Client: Which surface of this target, a baseplate assembly protein, does my nanobody cover?

The target: MKLDIDIEHRRFTLEVPNDVVAGADDFFAKMDEDMAAGWQMSRRYVEHPDRLQRCQIAADRLLTSLHSGNESLTLMMAGYILSRLPDVSRVEIDTNGEMFNTRFVLASGQILAESDGDND

The starting nanobody: EVQLVESGGGVVQPGGSLRLSCAASGFTISGYSMYWYRQAAGIERELIARIFTGGATLYVDSVKGRFTISRDNSENTMYLQMNSLRAEDTGLYYCAARRVSFRPGDAFDYWGQGTLVTVSS

Computed backbone of the complex, before any changes:
Amino acid sequence: MKLDIDIEHRRFTLEVPNDVVAGADDFFAKMDEDMAAGWQMSRRYVEHPDRLQRCQIAADRLLTSLHSGNESLTLMMAGYILSRLPDVSRVEIDTNGEMFNTRFVLASGQILAESDGDND
Amino acid sequence: EVQLVESGGGVVQPGGSLRLSCAASGFTISGYSMYWYRQAAGIERELIARIFTGGATLYVDSVKGRFTISRDNSENTMYLQMNSLRAEDTGLYYCAARRVSFRPGDAFDYWGQGTLVTVSS
């Protein structure tokens, strides 16, 4: 599977092994549980992050792991996004300290700009 | 003596292919993320592809689908297969290595000298 990543005017393509996405359901469910207990998203504490917000959290961790070179964390965060947004083609990651500004673009070209209220 | 040595550059027509090699000596690449950068005349050096220690890859959009980065830890060598070459691909191609670490301050460690790729009609 592939995920395009847009960071500061640069677009990259990360190739994610299908085994990561298909074989990590328990890990992704644990991520959902951890975030459901509440999460500090940039300047705001969110008591119950919705699906879009959980993907924004994963995208912020993806950005950090790319800088540190942590391959496992990079693939797991990208795999999480692909698993929770199956039609996603690209993530536009915020680097200005406001992870709520991170956007997801579907293969259709549709941009996910607002929470849909999904409580997965 | 630690070295990264690029090879495989040359002159090629548009639409052609080249395979670059980056051979490491004095260290083993298995613990390193490996990178290809390119530099056109008058422009800053730009990252074009990265391969992680476990083989995951990342490409800049302009080379996606045309270039393939790979590594062979047993030969201590990284490669760049370049297909469908275009005039804008002309430049000096550098390999580089950075150790994977959880600590701040682990530096981007080694650069090669570069190999020239010229795509001309």

Consultant: It covers a strand and a neighboring stretch of helix and loop. I number each chain sequentially, without an antibody scheme. Binder T57, Y59 and D61 pair backbone to backbone with target E15, T13 and R11, while binder L58 rests on target F12 and binder K64 forms a salt bridge with target D4. Alongside, CDR2 and CDR3 meet the target between L66 and L75. These structures are models, so every effect on binding is a prediction rather than a measurement.

Client: Taking the best design so far as the parent each time, what does R98L do?

Consultant: It is computed to be unfavorable. In CDR3, R98 donates a hydrogen bond to the backbone of target H67. Leucine's side chain cannot, which may be why the variant has no reliable placement on the target.

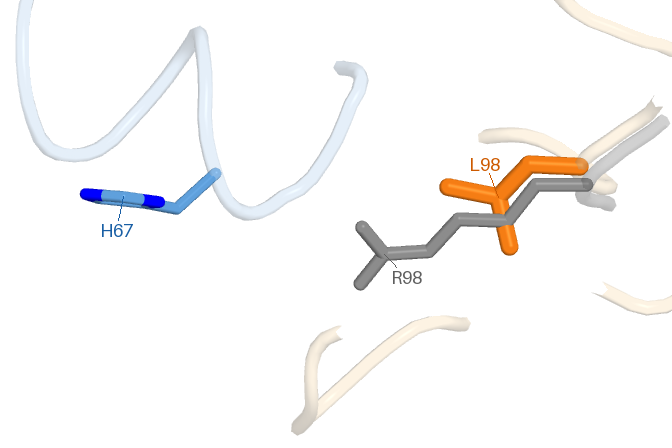
Binder R98L beside target H67, with the old side chain gray, the new one orange and target residues blue. Here and below, any dashes link polar atoms that lie close in one sampled model; the discussion ignores those that don't recur across predictions.

Client: And T57K, in CDR2?

Consultant: That replacement is computed to be favorable, and the variant becomes the parent. Threonine and lysine make the same backbone hydrogen bond with target E15, so the contacts don't explain the gain. A positive charge may suit the nearby glutamate, but no salt bridge appears.

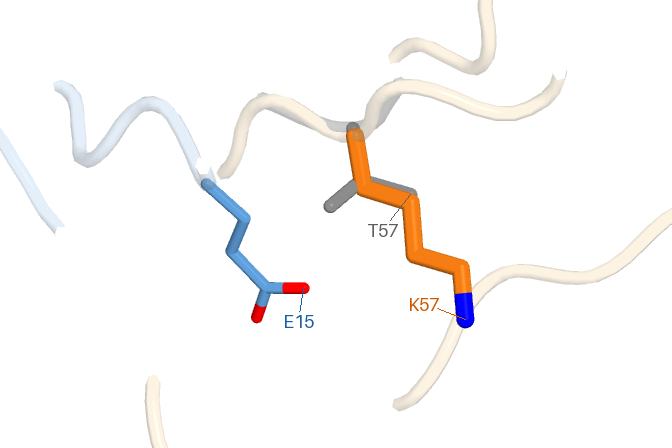
Binder T57K beside target E15.

Client: What about F52K?

Consultant: It is computed to be strongly unfavorable. The CDR2 phenylalanine lies against target G69 and E71, whereas the lysine variant finds no convincing fit. The site probably prefers a nonpolar side chain, despite the glutamate.

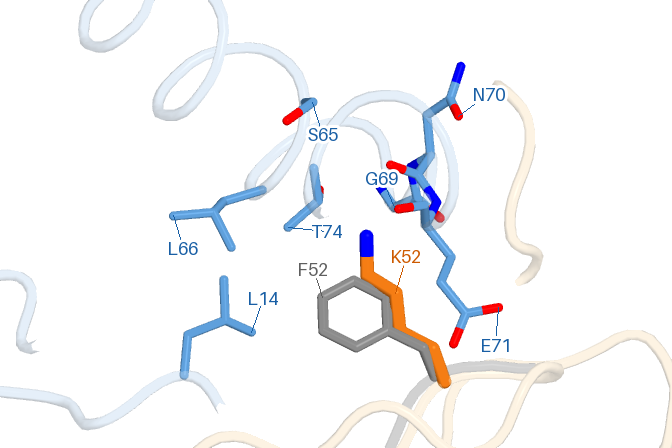
Binder F52K, overlaid on the parent's pose, with target L14, L66, G69, E71 and T74.

Client: How does S33T/A56S fare?

Consultant: The pair is computed to be unfavorable. Position 33, in CDR1, only grazes target G69 either way. In CDR2, S56 keeps alanine's contacts with target E71 and adds a hydrogen bond to it, but loses target L75. Binder L47 also gains contact with target F12. Giving up nonpolar packing on L75 may be the cost, though neither replacement is seen alone.

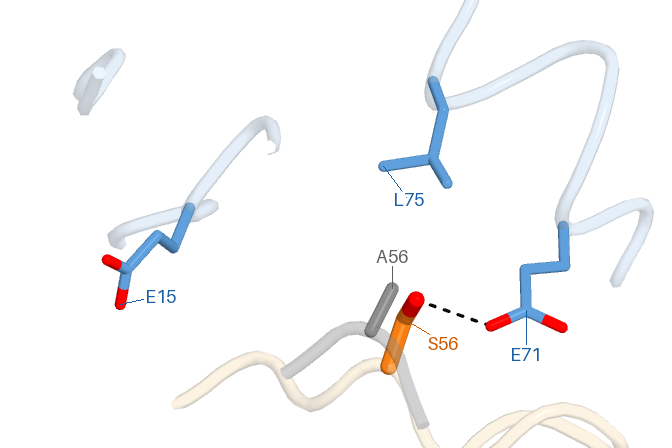
Binder A56S with target E15, E71 and L75.

Client: What happens with S101I?

Consultant: This CDR3 replacement is computed to be very unfavorable. S101 shares a backbone hydrogen bond with target S68, and with isoleucine the complex becomes uncertain. A bulky, branched side chain may keep the two backbones from meeting.

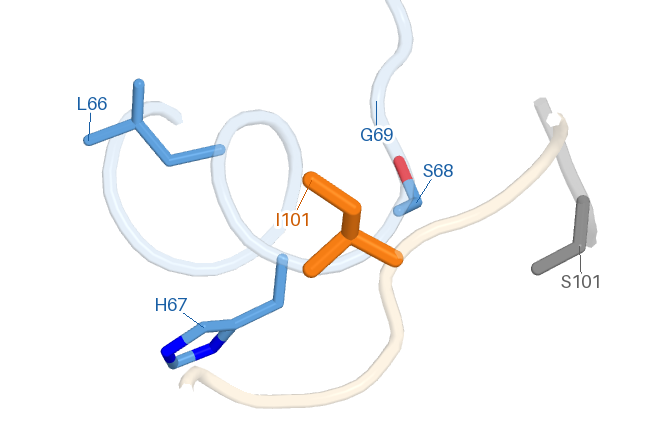
Binder S101I, overlaid on the parent's pose, with target L66, H67, S68 and G69.

Client: And R50F?

Consultant: It is computed to be unfavorable by a wide margin. R50, in CDR2, hydrogen-bonds to the backbone of target L66, and the variant cannot be placed with confidence. A rigid ring with no donor plausibly suits that polar backbone poorly.

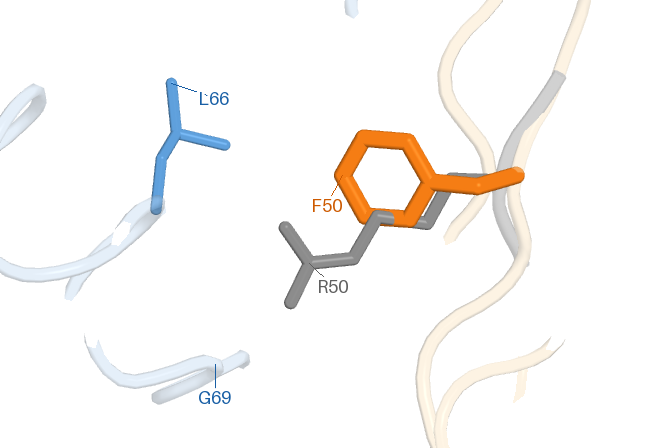
Binder R50F near target L66 and G69.

Client: What about R50K/G55Y?

Consultant: Together they are computed to be unfavorable. K50 retains the bond to target L66, and Y55 retains glycine's backbone bond to target E71. The contacts leave the decline unexplained, and either CDR2 replacement could be responsible.

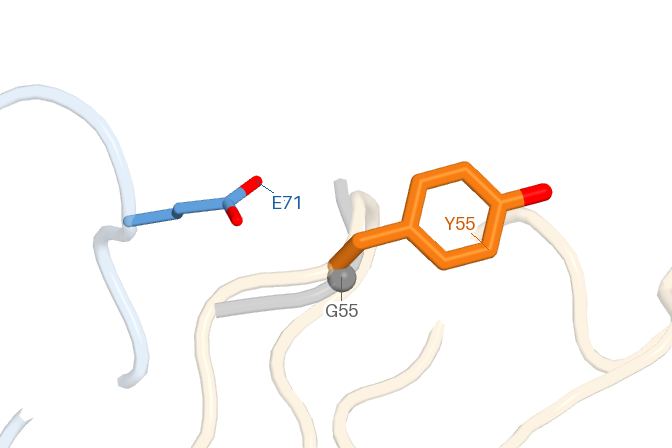
Binder G55Y beside target E71.

Client: How does V100W compare?

Consultant: It is computed to be strongly unfavorable. V100, in CDR3, sits against target G69, while the tryptophan variant has no dependable binding mode. There is probably too little room for so large a ring.

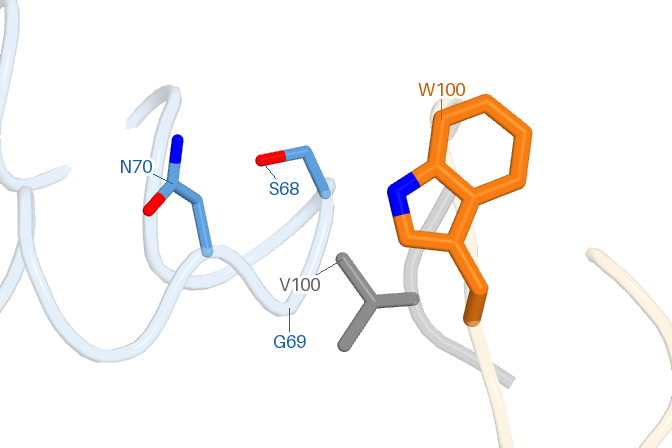
Binder V100W with target S68, G69 and N70.

Client: What does F52M do?

Consultant: It is computed to be favorable, and joins T57K in the parent. Methionine keeps the contact with target E71 and exchanges target G69 for L75, perhaps because a flexible nonpolar chain fits the helix better than a ring.

The surrounding hydrogen bonds shift too. Target E71 now bonds to binder S33 and the T53 backbone instead of the backbones of binder G54 and G55, and binder R50 moves from the backbone of target L66 to that of G69. The gain may reflect this whole rearrangement.

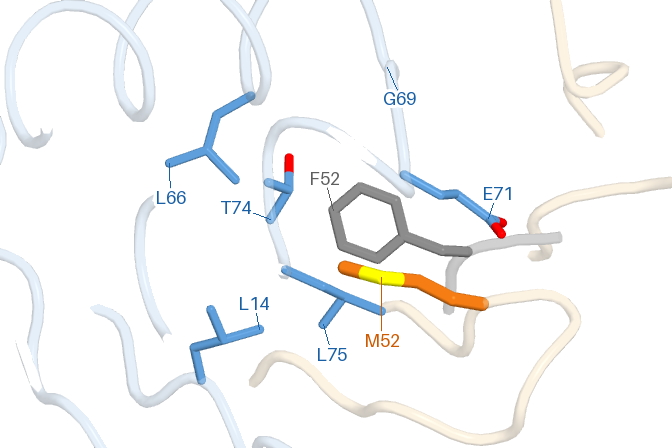
Binder F52M with target L14, L66, G69, E71, T74 and L75.

Client: And S33F/G105D?

Consultant: That pair is computed to be very unfavorable. The nanobody docks differently: position 33 gives up its hydrogen bond to target E71, and the new ring lies against target S72, L73 and M76. In CDR3, G105 brushes target S68, whereas D105 brushes target R61. The lost bond may matter, but the two replacements cannot be separated.

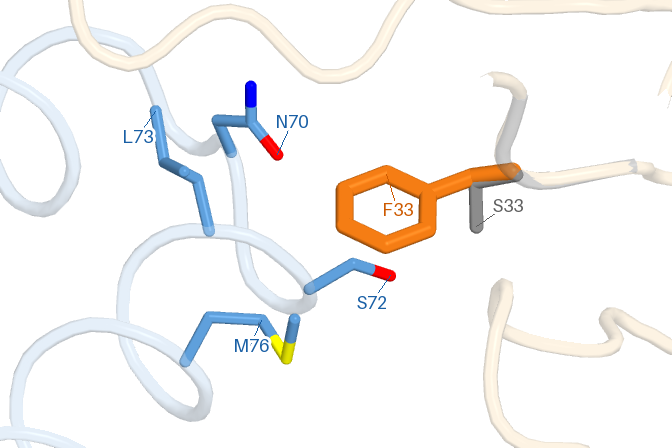
Binder S33F, with the parent overlaid on the variant's pose, near target N70, S72, L73 and M76.

Client: What happens with R98M?

Consultant: It is computed to be strongly unfavorable. In this parent, R98 bonds to the backbone of target S68 and leans on G69. Methionine, like leucine, leaves the docking uncertain, suggesting that nonpolar bulk cannot stand in for arginine's charged, hydrogen-bonding tip.

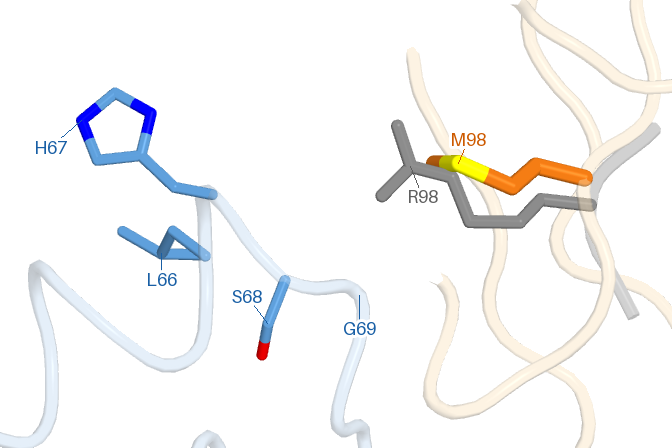
Binder R98M with target L66, H67, S68 and G69.

Client: How about K57N?

Consultant: The effect is computed to be large and unfavorable. Asparagine preserves both the backbone bond and the packing with target E15, but binder M52 loses touch with target L75. That loss, or the missing positive charge, may contribute; the local contacts offer no explanation.

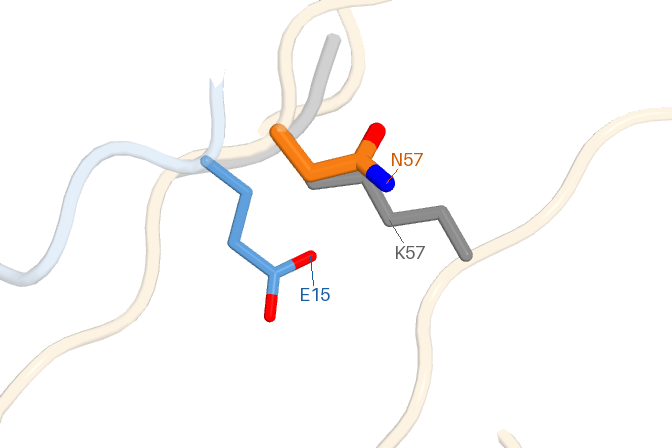
Binder K57N beside target E15.

Client: And L58N?

Consultant: It is computed to be highly unfavorable. L58, in CDR2, nestles against target F12 and L14, and with asparagine no trustworthy complex emerges. A polar amide is probably a poor partner for this hydrophobic face of the strand.

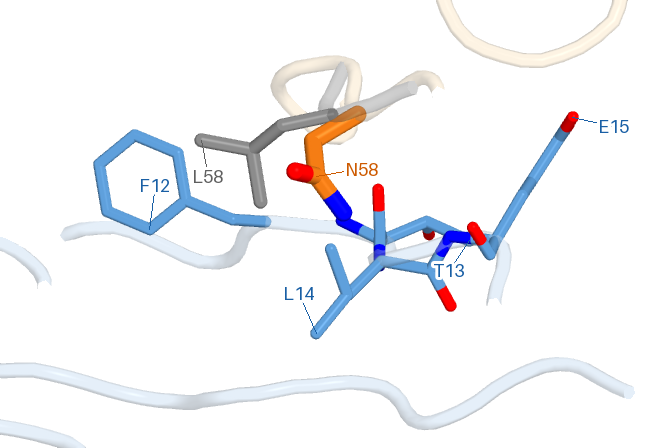
Binder L58N, overlaid on the parent's pose, with target F12, T13, L14 and E15.

Client: What does T53A do?

Consultant: This CDR2 replacement is computed to be very unfavorable. Threonine packs against target E71 and hydrogen-bonds to it through both backbone and hydroxyl; alanine keeps only the backbone bond. Binder R50 trades its bond to target G69 for a salt bridge with E71, and binder P104 meets target S68. Meanwhile binder M52 loses target L75, and binder R98 its bond to target S68. The threonine seems to help organize this network.

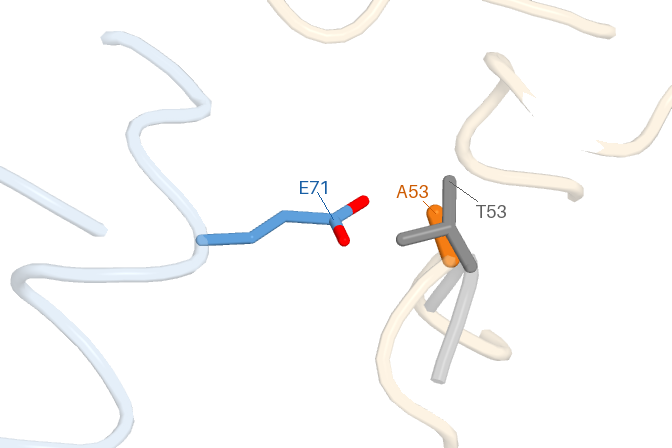
Binder T53A beside target E71.

Client: How does V100L fare?

Consultant: It is computed to be strongly unfavorable. Leucine touches target E71 as valine does in this parent, but binder R50 gains a salt bridge with E71 and binder M52 again loses target L75. Taken with V100W, this suggests little tolerance for extra bulk.

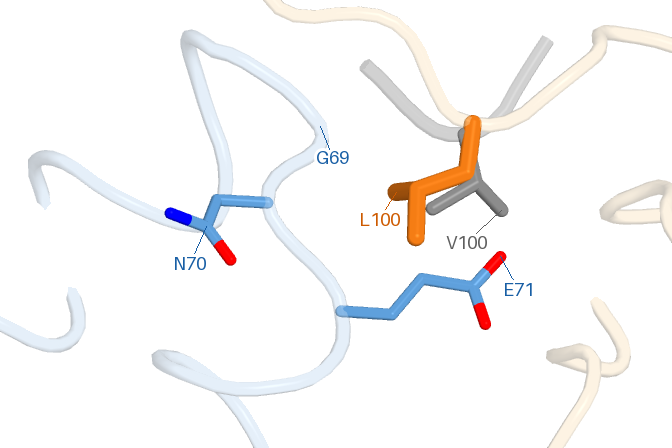
Binder V100L with target G69, N70 and E71.

Client: What about G54T/A107G?

Consultant: The pair is computed to be favorable and is carried forward. In CDR2, G54 only skims target E71, whereas T54 packs against target L75, plausibly through its methyl group. Position 107, in CDR3, has no lasting target contact before or after. The new packing is a reasonable explanation, but an indirect effect of A107G remains possible.

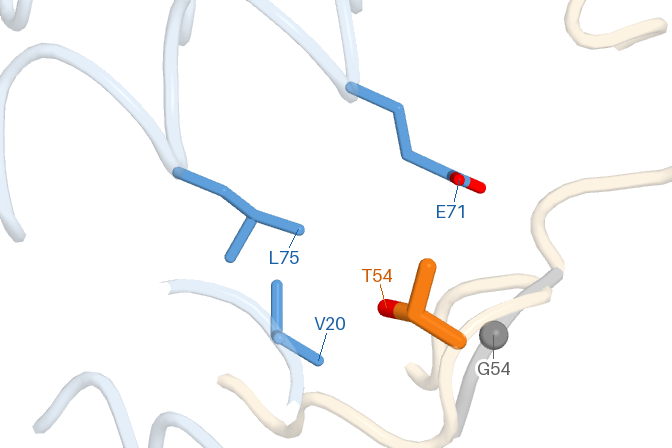
Binder G54T with target V20, E71 and L75.

Client: Which variant ranks highest overall?

Consultant: The one carrying F52M/G54T/T57K/A107G. It is computed to be far more favorable than the start, with a confidently predicted interface.

Its sequence: EVQLVESGGGVVQPGGSLRLSCAASGFTISGYSMYWYRQAAGIERELIARIMTTGAKLYVDSVKGRFTISRDNSENTMYLQMNSLRAEDTGLYYCAARRVSFRPGDGFDYWGQGTLVTVSS

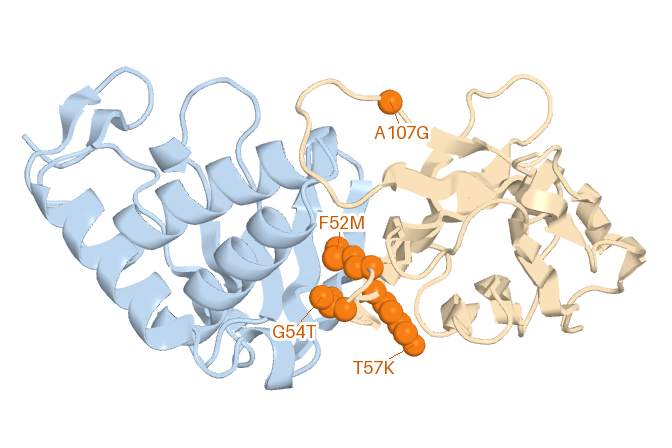
The whole final complex, with the target pale blue, the binder pale orange and side chains that differ from the start as orange spheres.

Client: So what does this target want from a binder?

Consultant: Along the strand, the predictions favor backbone pairing through binder positions 57, 59 and 61, with lysine preferred at 57 and a hydrophobic leucine at 58 against target F12 and L14. Binder K64 keeps its salt bridge with target D4, though no variant probes it.

On the helix, they favor hydroxyls from binder S33 and T53 around target E71, and nonpolar contact with target L75 from binder M52, T54 and A56. The evidence for 33, 54 and 56 comes only from paired replacements. Near target S68 and G69, they favor arginines at binder 50 and 98 as donors to the backbone, with compact V100 and S101.

They argue against nonpolar replacements for those arginines, lysine at 52, asparagine at 57 or 58, and added bulk at 100 or 101. An extra hydrogen bond or salt bridge to target E71 is no guarantee of a better prediction, particularly when packing on target L75 is lost.